# Side-chain changes in a minibinder against an archaeal HEPN protein

The target was a HEPN domain-containing protein from unclassified Euryarchaeota, possibly a single domain of it.

Target sequence: MARRKSSLAASEEWFRKARRNLRVANANLDAGFVDVAAFYAQQAAEFALKALQIHRTGQFGRIHDLTRLSRELSAPPRILKLAALVTPAYVAARYPDAGGKITRRLAESMMEAARRIVRWVRRQMV

Starting binder: MSAPRMLLESSKKQYKDLVKDYGKDDPFTQFFKALVEGMVESYAKRSPEVADIIEEIRELVAQ

Co-folded model of the target and the binder:
């Protein structure tokens, strides 16, 4: 059965998407679109976690609940905390009166969290 | 590709993907739509070389 080989190819494709989204996040941050940067940071974390899900199970879902996905992947507490930080719903619940605005400092924190999730995922896939 | 064009092309693709995955009226898609509209308005003021993709995005999100 070739399922593991096709799952590895799909997993690597999703991981490349995660890395690309980190680059797009950084470019948006440099251009002053901090809220767009934060969105792409969340997407990078999601794509990395989906890559790991495909790597381990051969399947993936269309769920943006990164905390649930991270738990299903047996992520350690530090990664669960980073997943919560990078989730748009977490940010919206934290700062509802900001009118959807995300500060540069928060966007940088979300991008760093996403980078750490991406690195953790890479280590799980070797 | 210039940096403004690259950012706008990436956001156009992302919006299409969100519509495909969640539908146009889903709150997550609408959240990103608002972000893209802000980005488009900012670039419309300062980057005439990307007016073509700005109009493409405006038409896309208005559908």
């Amino acid at each position: 059965m070739a399922r593991r080989k096709s799952s590895l190819a799909a997993s690597e494709e999703w991981f490349r998407k995660a890395r690309r989204n980190l680059r797009v996040a950084n470019a948006n941050l440099d251009a002053g679109f901090v809220d767009v940067a934060a969105f792409y940071a969340q997407q990078a974390a999601e794509f990395a976690l989906k890559a790991l899900q495909i790597h381990r199970t051969g399947q993936f879902g269309r769920i943006h609940d990164l905390t649930r996905l991270s738990r299903e992947l047996s992520a350690p507490p530090r990664i669960l905390k980073l997943a919560a930080l990078v989730t748009p719903a977490y940010v919206a619940a934290r700062y509802p009166d900001a009118g959807g605005k995300i500060t540069r400092r928060l966007a940088e924190s979300m991008m760093e969290a996403a980078r750490r999730i991406v690195r953790w995922v890479r280590r799980q896939m070797v | 590709m210039s940096a403004p064009r690259m950012l706008l092309e990436s956001s156009k693709k992302q919006y299409k993907d969100l519509v495909k995955d969640y539908g146009k009226d889903d709150p997550f898609t609408q959240f990103f739509k608002a972000l893209v509209e802000g980005m488009v308005e900012s670039y419309a003021k300062r980057s005439p070389e990307v007016a073509d993709i700005i109009e493409e995005i405006r038409e896309l999100v208005a559908q």

All structures and outcomes described here are predictions from a modeled interface, not measurements.

## Step 1: L35F

In the binder's second helix, L35 rested against target D35, V36 and F39. With phenylalanine there, predicted affinity was lower, and the starting design remained the baseline. The variant could not be placed reliably on the target, perhaps because a rigid ring fitted poorly where leucine had sat.

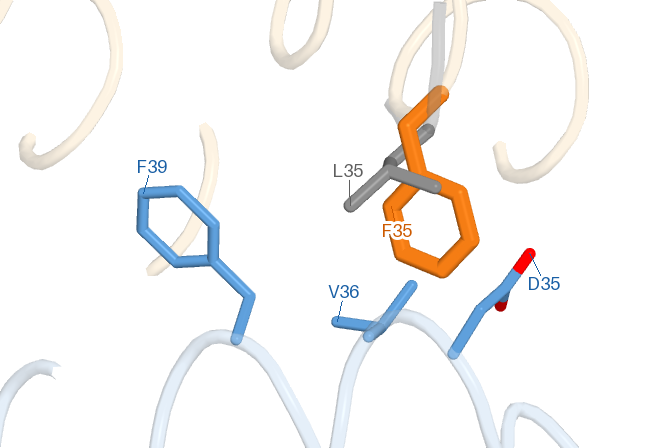
L35F overlaid on the earlier pose, with the old side chain gray, the new one orange, and target D35, V36 and F39 blue. These views use one predicted model apiece and draw its polar contacts as dashes; the text follows the consensus of the predictions, so the two can differ.

## Step 2: F31K

Binder F31, also in the second helix, lay against target F39. The change to lysine was predicted to be helpful and entered the baseline. Lysine kept that contact, presumably through its hydrocarbon stem. In the binder's first helix, K13 and D21 now touched target R20 and W14, respectively, and Q14 hydrogen-bonded to target N21. The gain may have come from this resettling.

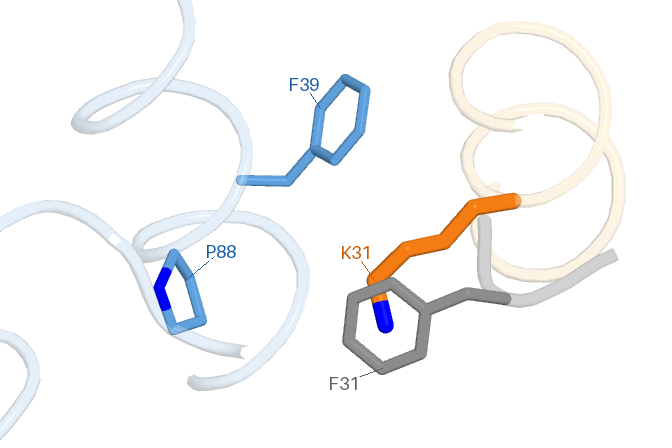
F31K beside target F39 and P88.

## Step 3: D17F

D17, in the binder's first helix, formed a salt bridge with target R20. Phenylalanine was expected to reduce affinity sharply and was not kept. No dependable pose emerged. Removing the arginine's charge partner and adding bulk could both have contributed.

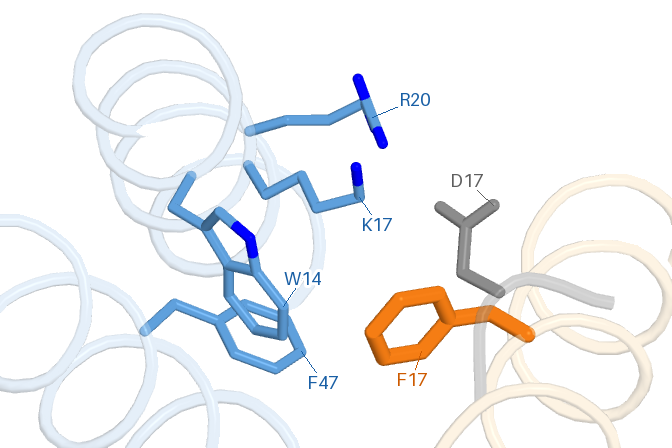
D17F with target W14, K17, R20 and F47.

## Step 4: M39W

Binder M39 reached from the second helix to target F33 and V36. The predicted effect of tryptophan was strongly negative, so methionine stayed. The variant's position on the target was uncertain, suggesting that this hydrophobic patch accommodated a flexible chain better than a broad double ring.

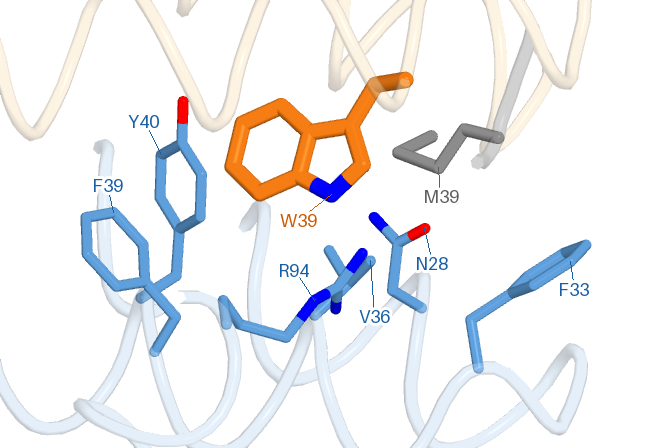
M39W among target F33, V36, F39 and Y40.

## Step 5: Y22V

Late in the first helix, binder Y22 touched target W14, R62 and H64 and hydrogen-bonded to target E46 and K50. Predicted affinity was far lower with valine, and the baseline stood. Modeling gave no convincing complex, probably because valine had neither the ring's reach nor a hydroxyl for the charged pair.

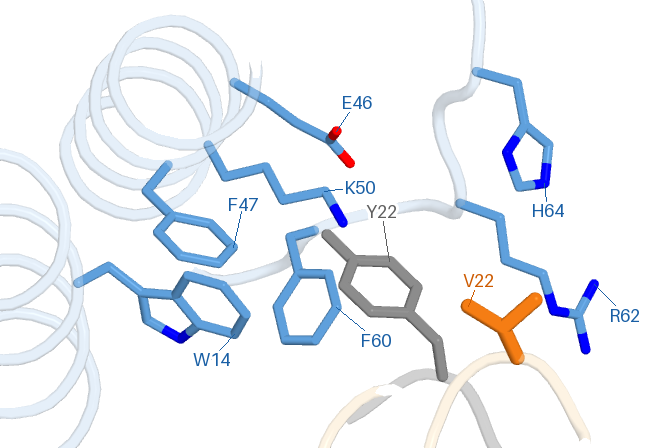
Y22V with target W14, E46, K50, R62 and H64.

## Step 6: F28W

Early in the second helix, binder F28 met target F39, Q42 and H64. Tryptophan was expected to enhance affinity and joined K31 in the baseline. It lay against target Q42 and H64 and hydrogen-bonded to Q42 and Q43, while binder S11 lost a hydrogen bond to target Y40. The larger, somewhat polar ring may have suited this partly polar surface.

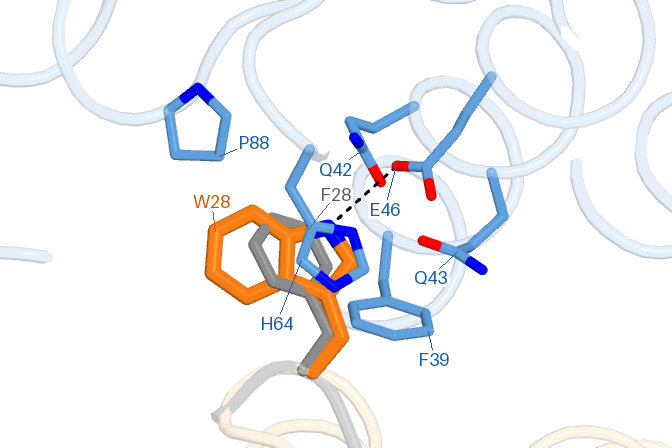
F28W near target F39, Q42, Q43 and H64.

## Step 7: Q14T

Binder Q14, midway along the first helix, hydrogen-bonded to target N21 and leaned on target Y40. Threonine was predicted to be harmful and was dropped. It touched target W14 and F47 instead, while binder L7 lost target F33 and binder W28 lost its hydrogen bond to target Q42. Threonine was probably too short to replace glutamine's amide.

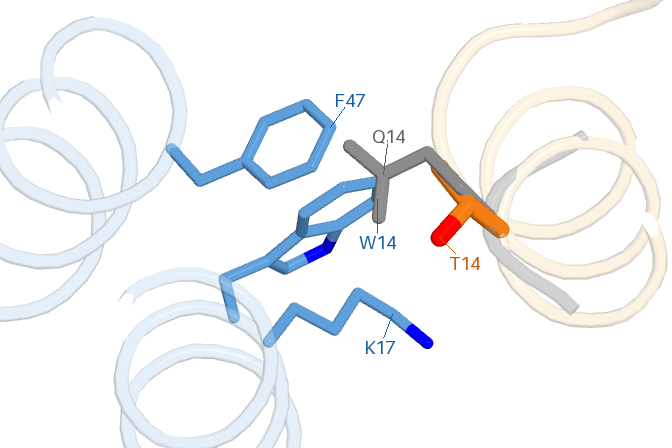
Q14T by target W14, K17 and F47, with the old binder overlaid on the new pose.

## Step 8: S10D

Binder S10, in the first helix, touched target V24. Aspartate had a positive predicted effect, making S10D/F28W/F31K the baseline. It retained V24 and added a salt bridge to target R20 and a backbone hydrogen bond with target Y40. A close approach of like charges, binder K13 and target R20, also disappeared. The acid plausibly helped by offsetting this cluster of positive charge.

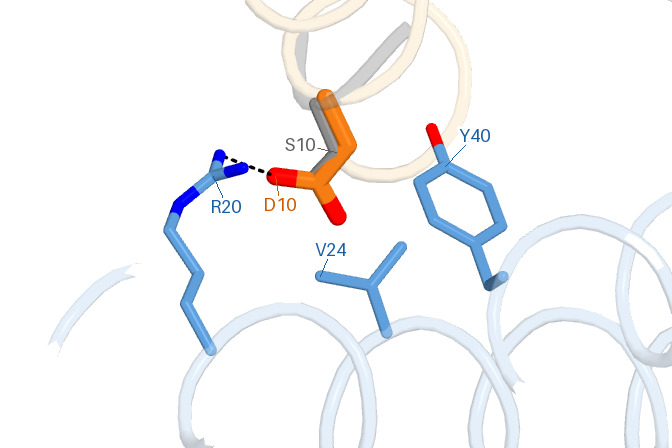
S10D with target R20, V24 and Y40.

## Step 9: L18V

In the first helix, binder L18 sat against target F39. Valine made predicted affinity much lower, so leucine was retained. The F39 contact survived, but binder D21 lost a salt bridge to target K17, and binder Y22 lost its hydrogen bond to target K50 and its contact with R62. The shorter, β-branched residue may have unsettled this end of the helix.

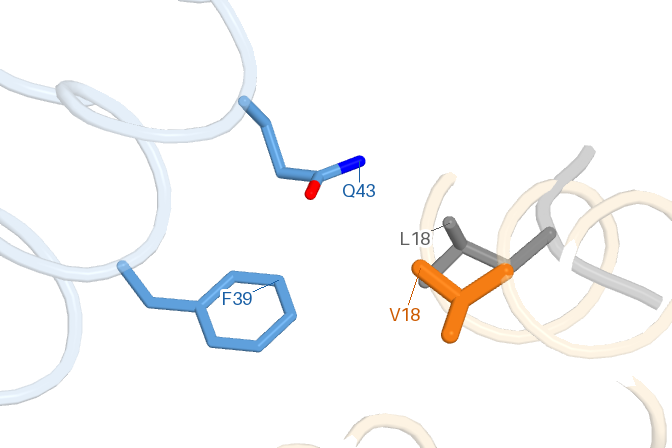
L18V next to target F39 and Q43.

## Step 10: D10M

Binder D10 paired with target R20, touched V24 and made a backbone hydrogen bond with Y40. The predicted effect of methionine was negative, and the baseline was unchanged. Methionine lay against R20 and V24 without either polar interaction, and binder K13 again came close to the arginine's charge. Nonpolar contact apparently could not substitute for the acid.

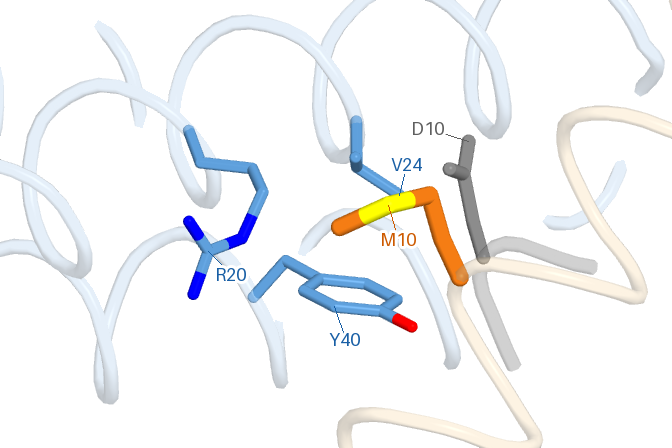
D10M facing target R20, V24 and Y40.

## Step 11: D26S

From the loop between the binder's first two helices, D26 touched and hydrogen-bonded to target H64. Serine was expected to reduce affinity greatly and was not adopted. It found no consistent partner, and binder K13, D21 and Y22 lost contact with target R20, W14 and R62, respectively. The carboxylate may have anchored the loop and the neighboring helix.

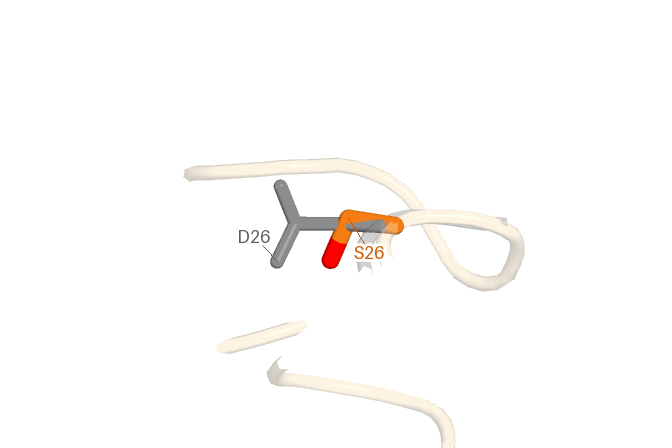
D26S, with the old binder overlaid on the new pose and no target residue near enough to draw.

## Step 12: D10P

This change replaced binder D10, the partner of target R20, V24 and Y40, with proline. It was predicted to be very harmful, and aspartate stayed. Proline kept only V24. Binder S11 and Q14 gained contacts with target Y40 and F47, but binder K13 and D26 lost theirs with target R20 and H64. Besides lacking charge, proline probably distorted the helix, which would explain why it fared worse than methionine.

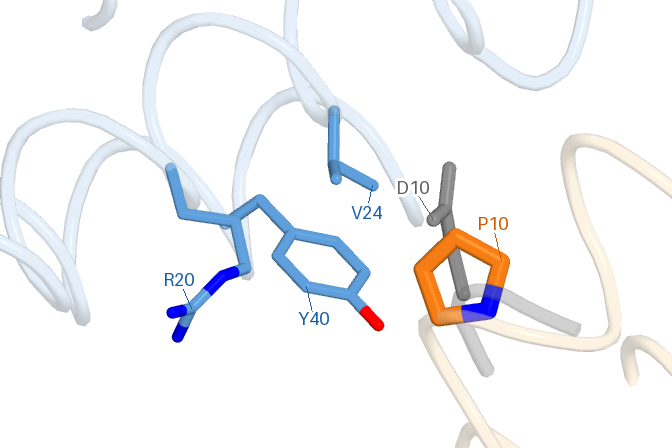
D10P alongside target R20, V24 and Y40.

## Step 13: Y22H

Binder Y22 still hydrogen-bonded to target E46 and K50 and rested on R62 and H64. With histidine, predicted affinity was lower, leaving the baseline as it was. Histidine lost both hydrogen bonds and only grazed R62 and H64, while binder Q14 switched from target N21 to Q43. A smaller ring seemed to do part of tyrosine's job, more than valine had, but without the reach.

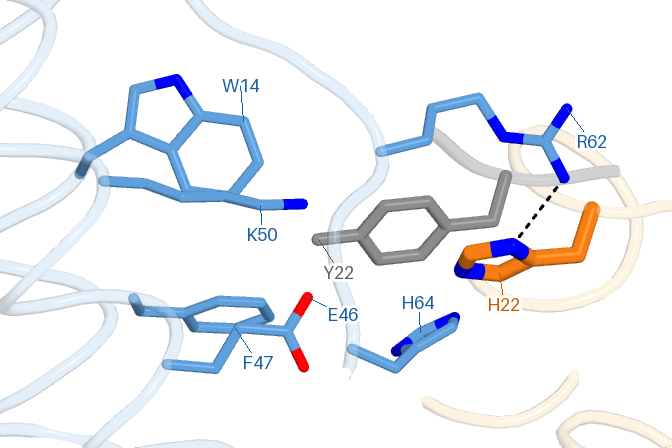
Y22H amid target E46, K50, R62 and H64.

## Step 14: W28F

In this baseline, binder W28 contacted target F39, Q42 and H64 without its earlier hydrogen bonds. Returning to phenylalanine had a negative predicted effect, so tryptophan remained. Phenylalanine touched the same residues plus target Q43, but binder D10 lost its salt bridge to target R20, and binder K13 neared that arginine's charge. Tryptophan's advantage may therefore have lain more in how its bulk seated the binder than in hydrogen bonding.

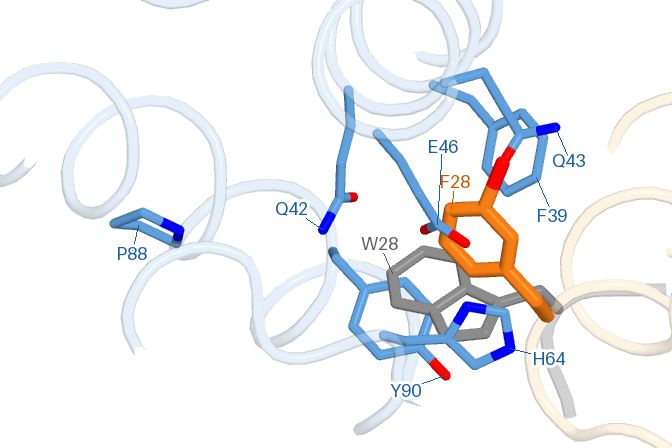
W28F with target F39, Q42, Q43 and H64.

## Step 15: D26N

Here asparagine replaced D26, the binder's loop contact with target H64. Predicted affinity was far lower, and the change was discarded. The pose shifted, leaving asparagine just brushing target F60 and rearranging contacts along the first helix. Since asparagine is nearly aspartate's size, this result and that of serine pointed to a need for negative charge.

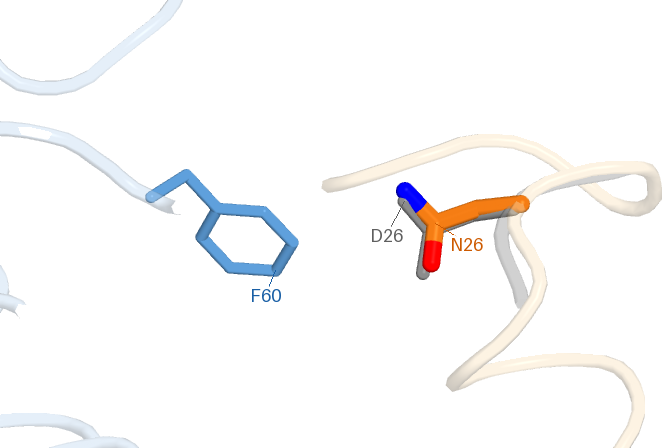
D26N near target F60, with the old binder overlaid on the new pose.

## Step 16: L18F

Binder L18, lying against target F39, was changed to phenylalanine. This was expected to reduce affinity substantially, and leucine was kept. The binder adopted a different pose, with the ring on target W14 and F47. Taken with valine, the result suggested a site closely matched to leucine's size and shape.

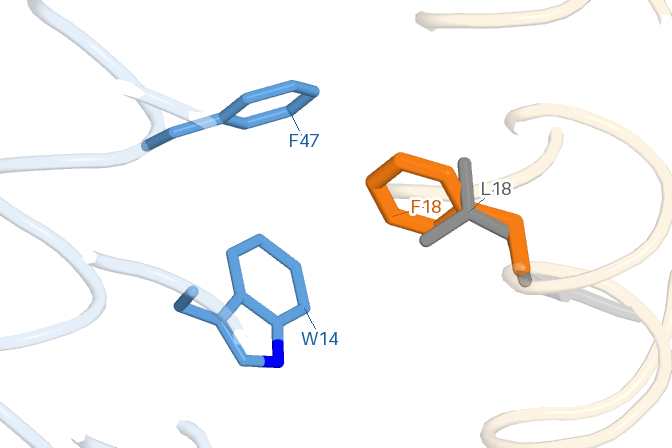
L18F by target W14 and F47, with the old binder overlaid on the new pose.

## Step 17: K31L

Binder K31 lay along target F39. Leucine was predicted to be harmful and was not carried forward. It kept F39 and added target Y90, so the contacts did not explain the loss. Lysine had now outranked two hydrophobic residues, perhaps because this position favored a polar tip.

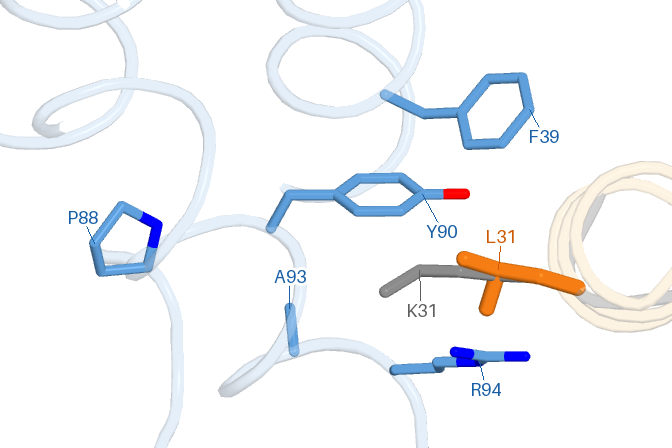
K31L beside target F39, P88 and Y90.

## Step 18: Y43M

Late in the second helix, binder Y43 rested on target F33. The predicted effect of methionine was strongly negative, so tyrosine stayed. Methionine still touched F33, joined by binder R46, but binder K13 and D26 lost their contacts with target R20 and H64. Ring-to-ring packing here may have helped orient the whole binder.

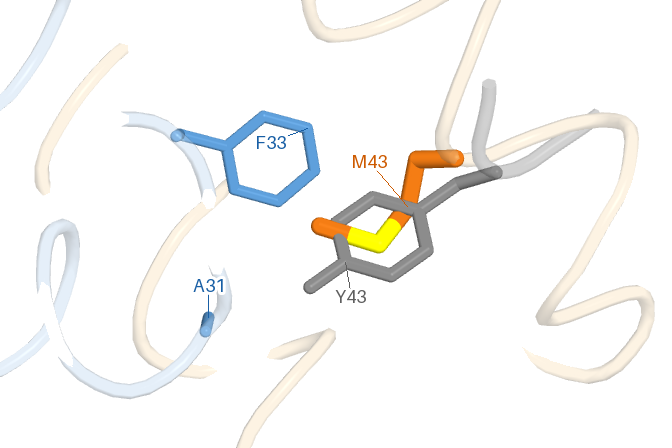
Y43M with target A31 and F33.

## Step 19: R46Y

Binder R46, further along the second helix, only skimmed target F33. Tyrosine was predicted to be harmless but no real help, and the baseline was retained. It made no lasting target contact, although binder Y22 gained one with target F47. The position probably lay too far out to matter much.

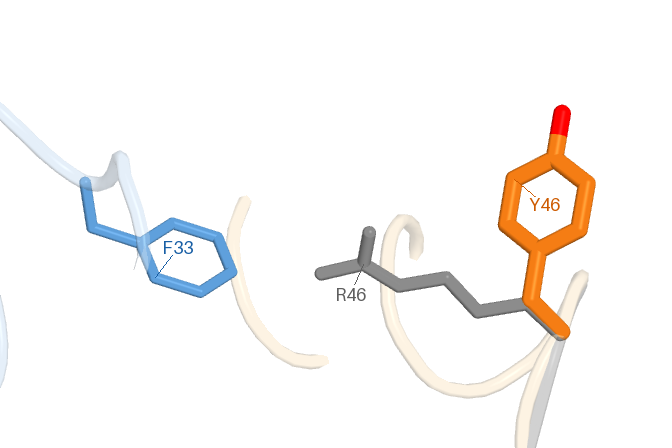
R46Y near target F33.

## The resulting design

The best design overall was S10D/F28W/F31K. Its predicted affinity was far higher than that of the starting binder, and its interface was modeled with confidence.

Final binder: MSAPRMLLEDSKKQYKDLVKDYGKDDPWTQKFKALVEGMVESYAKRSPEVADIIEEIRELVAQ

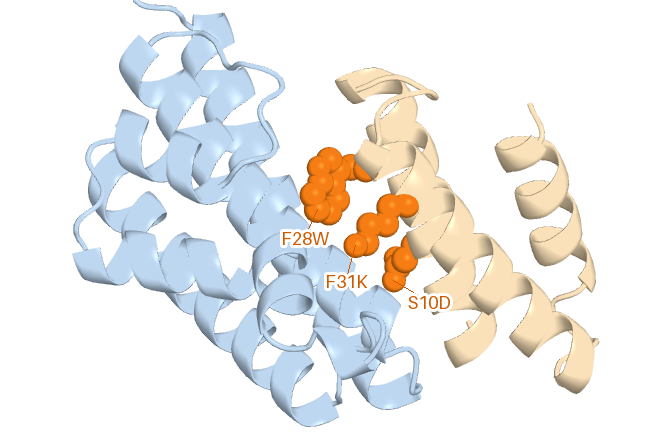
The final complex, with the target pale blue, the binder pale orange and the changed side chains as orange spheres.

## What the predictions favored

The modeled interface centered on target F33, V36, F39 and Y40, covered by binder L7, L18, W28, K31, F32, L35, M39, S42 and Y43. The predictions favored close fit over added hydrophobic bulk: leucine at binder positions 18 and 35, methionine at 39 and tyrosine at 43. A larger ring helped at 28, where tryptophan met target Q42 and H64, and lysine did best at 31. Binder L7, F32 and S42 were never varied.

Around this core, the predictions favored specific polar partners on the binder: aspartates at 10 and 17 near target R20, aspartate at 26 for target H64, glutamine at 14 for target N21, and tyrosine at 22 to reach target E46 and K50. They argued against neutralizing those acids, shortening binder residues 14, 18 or 22, putting proline at 10, or placing aromatic rings at 17, 18, 35 or 39.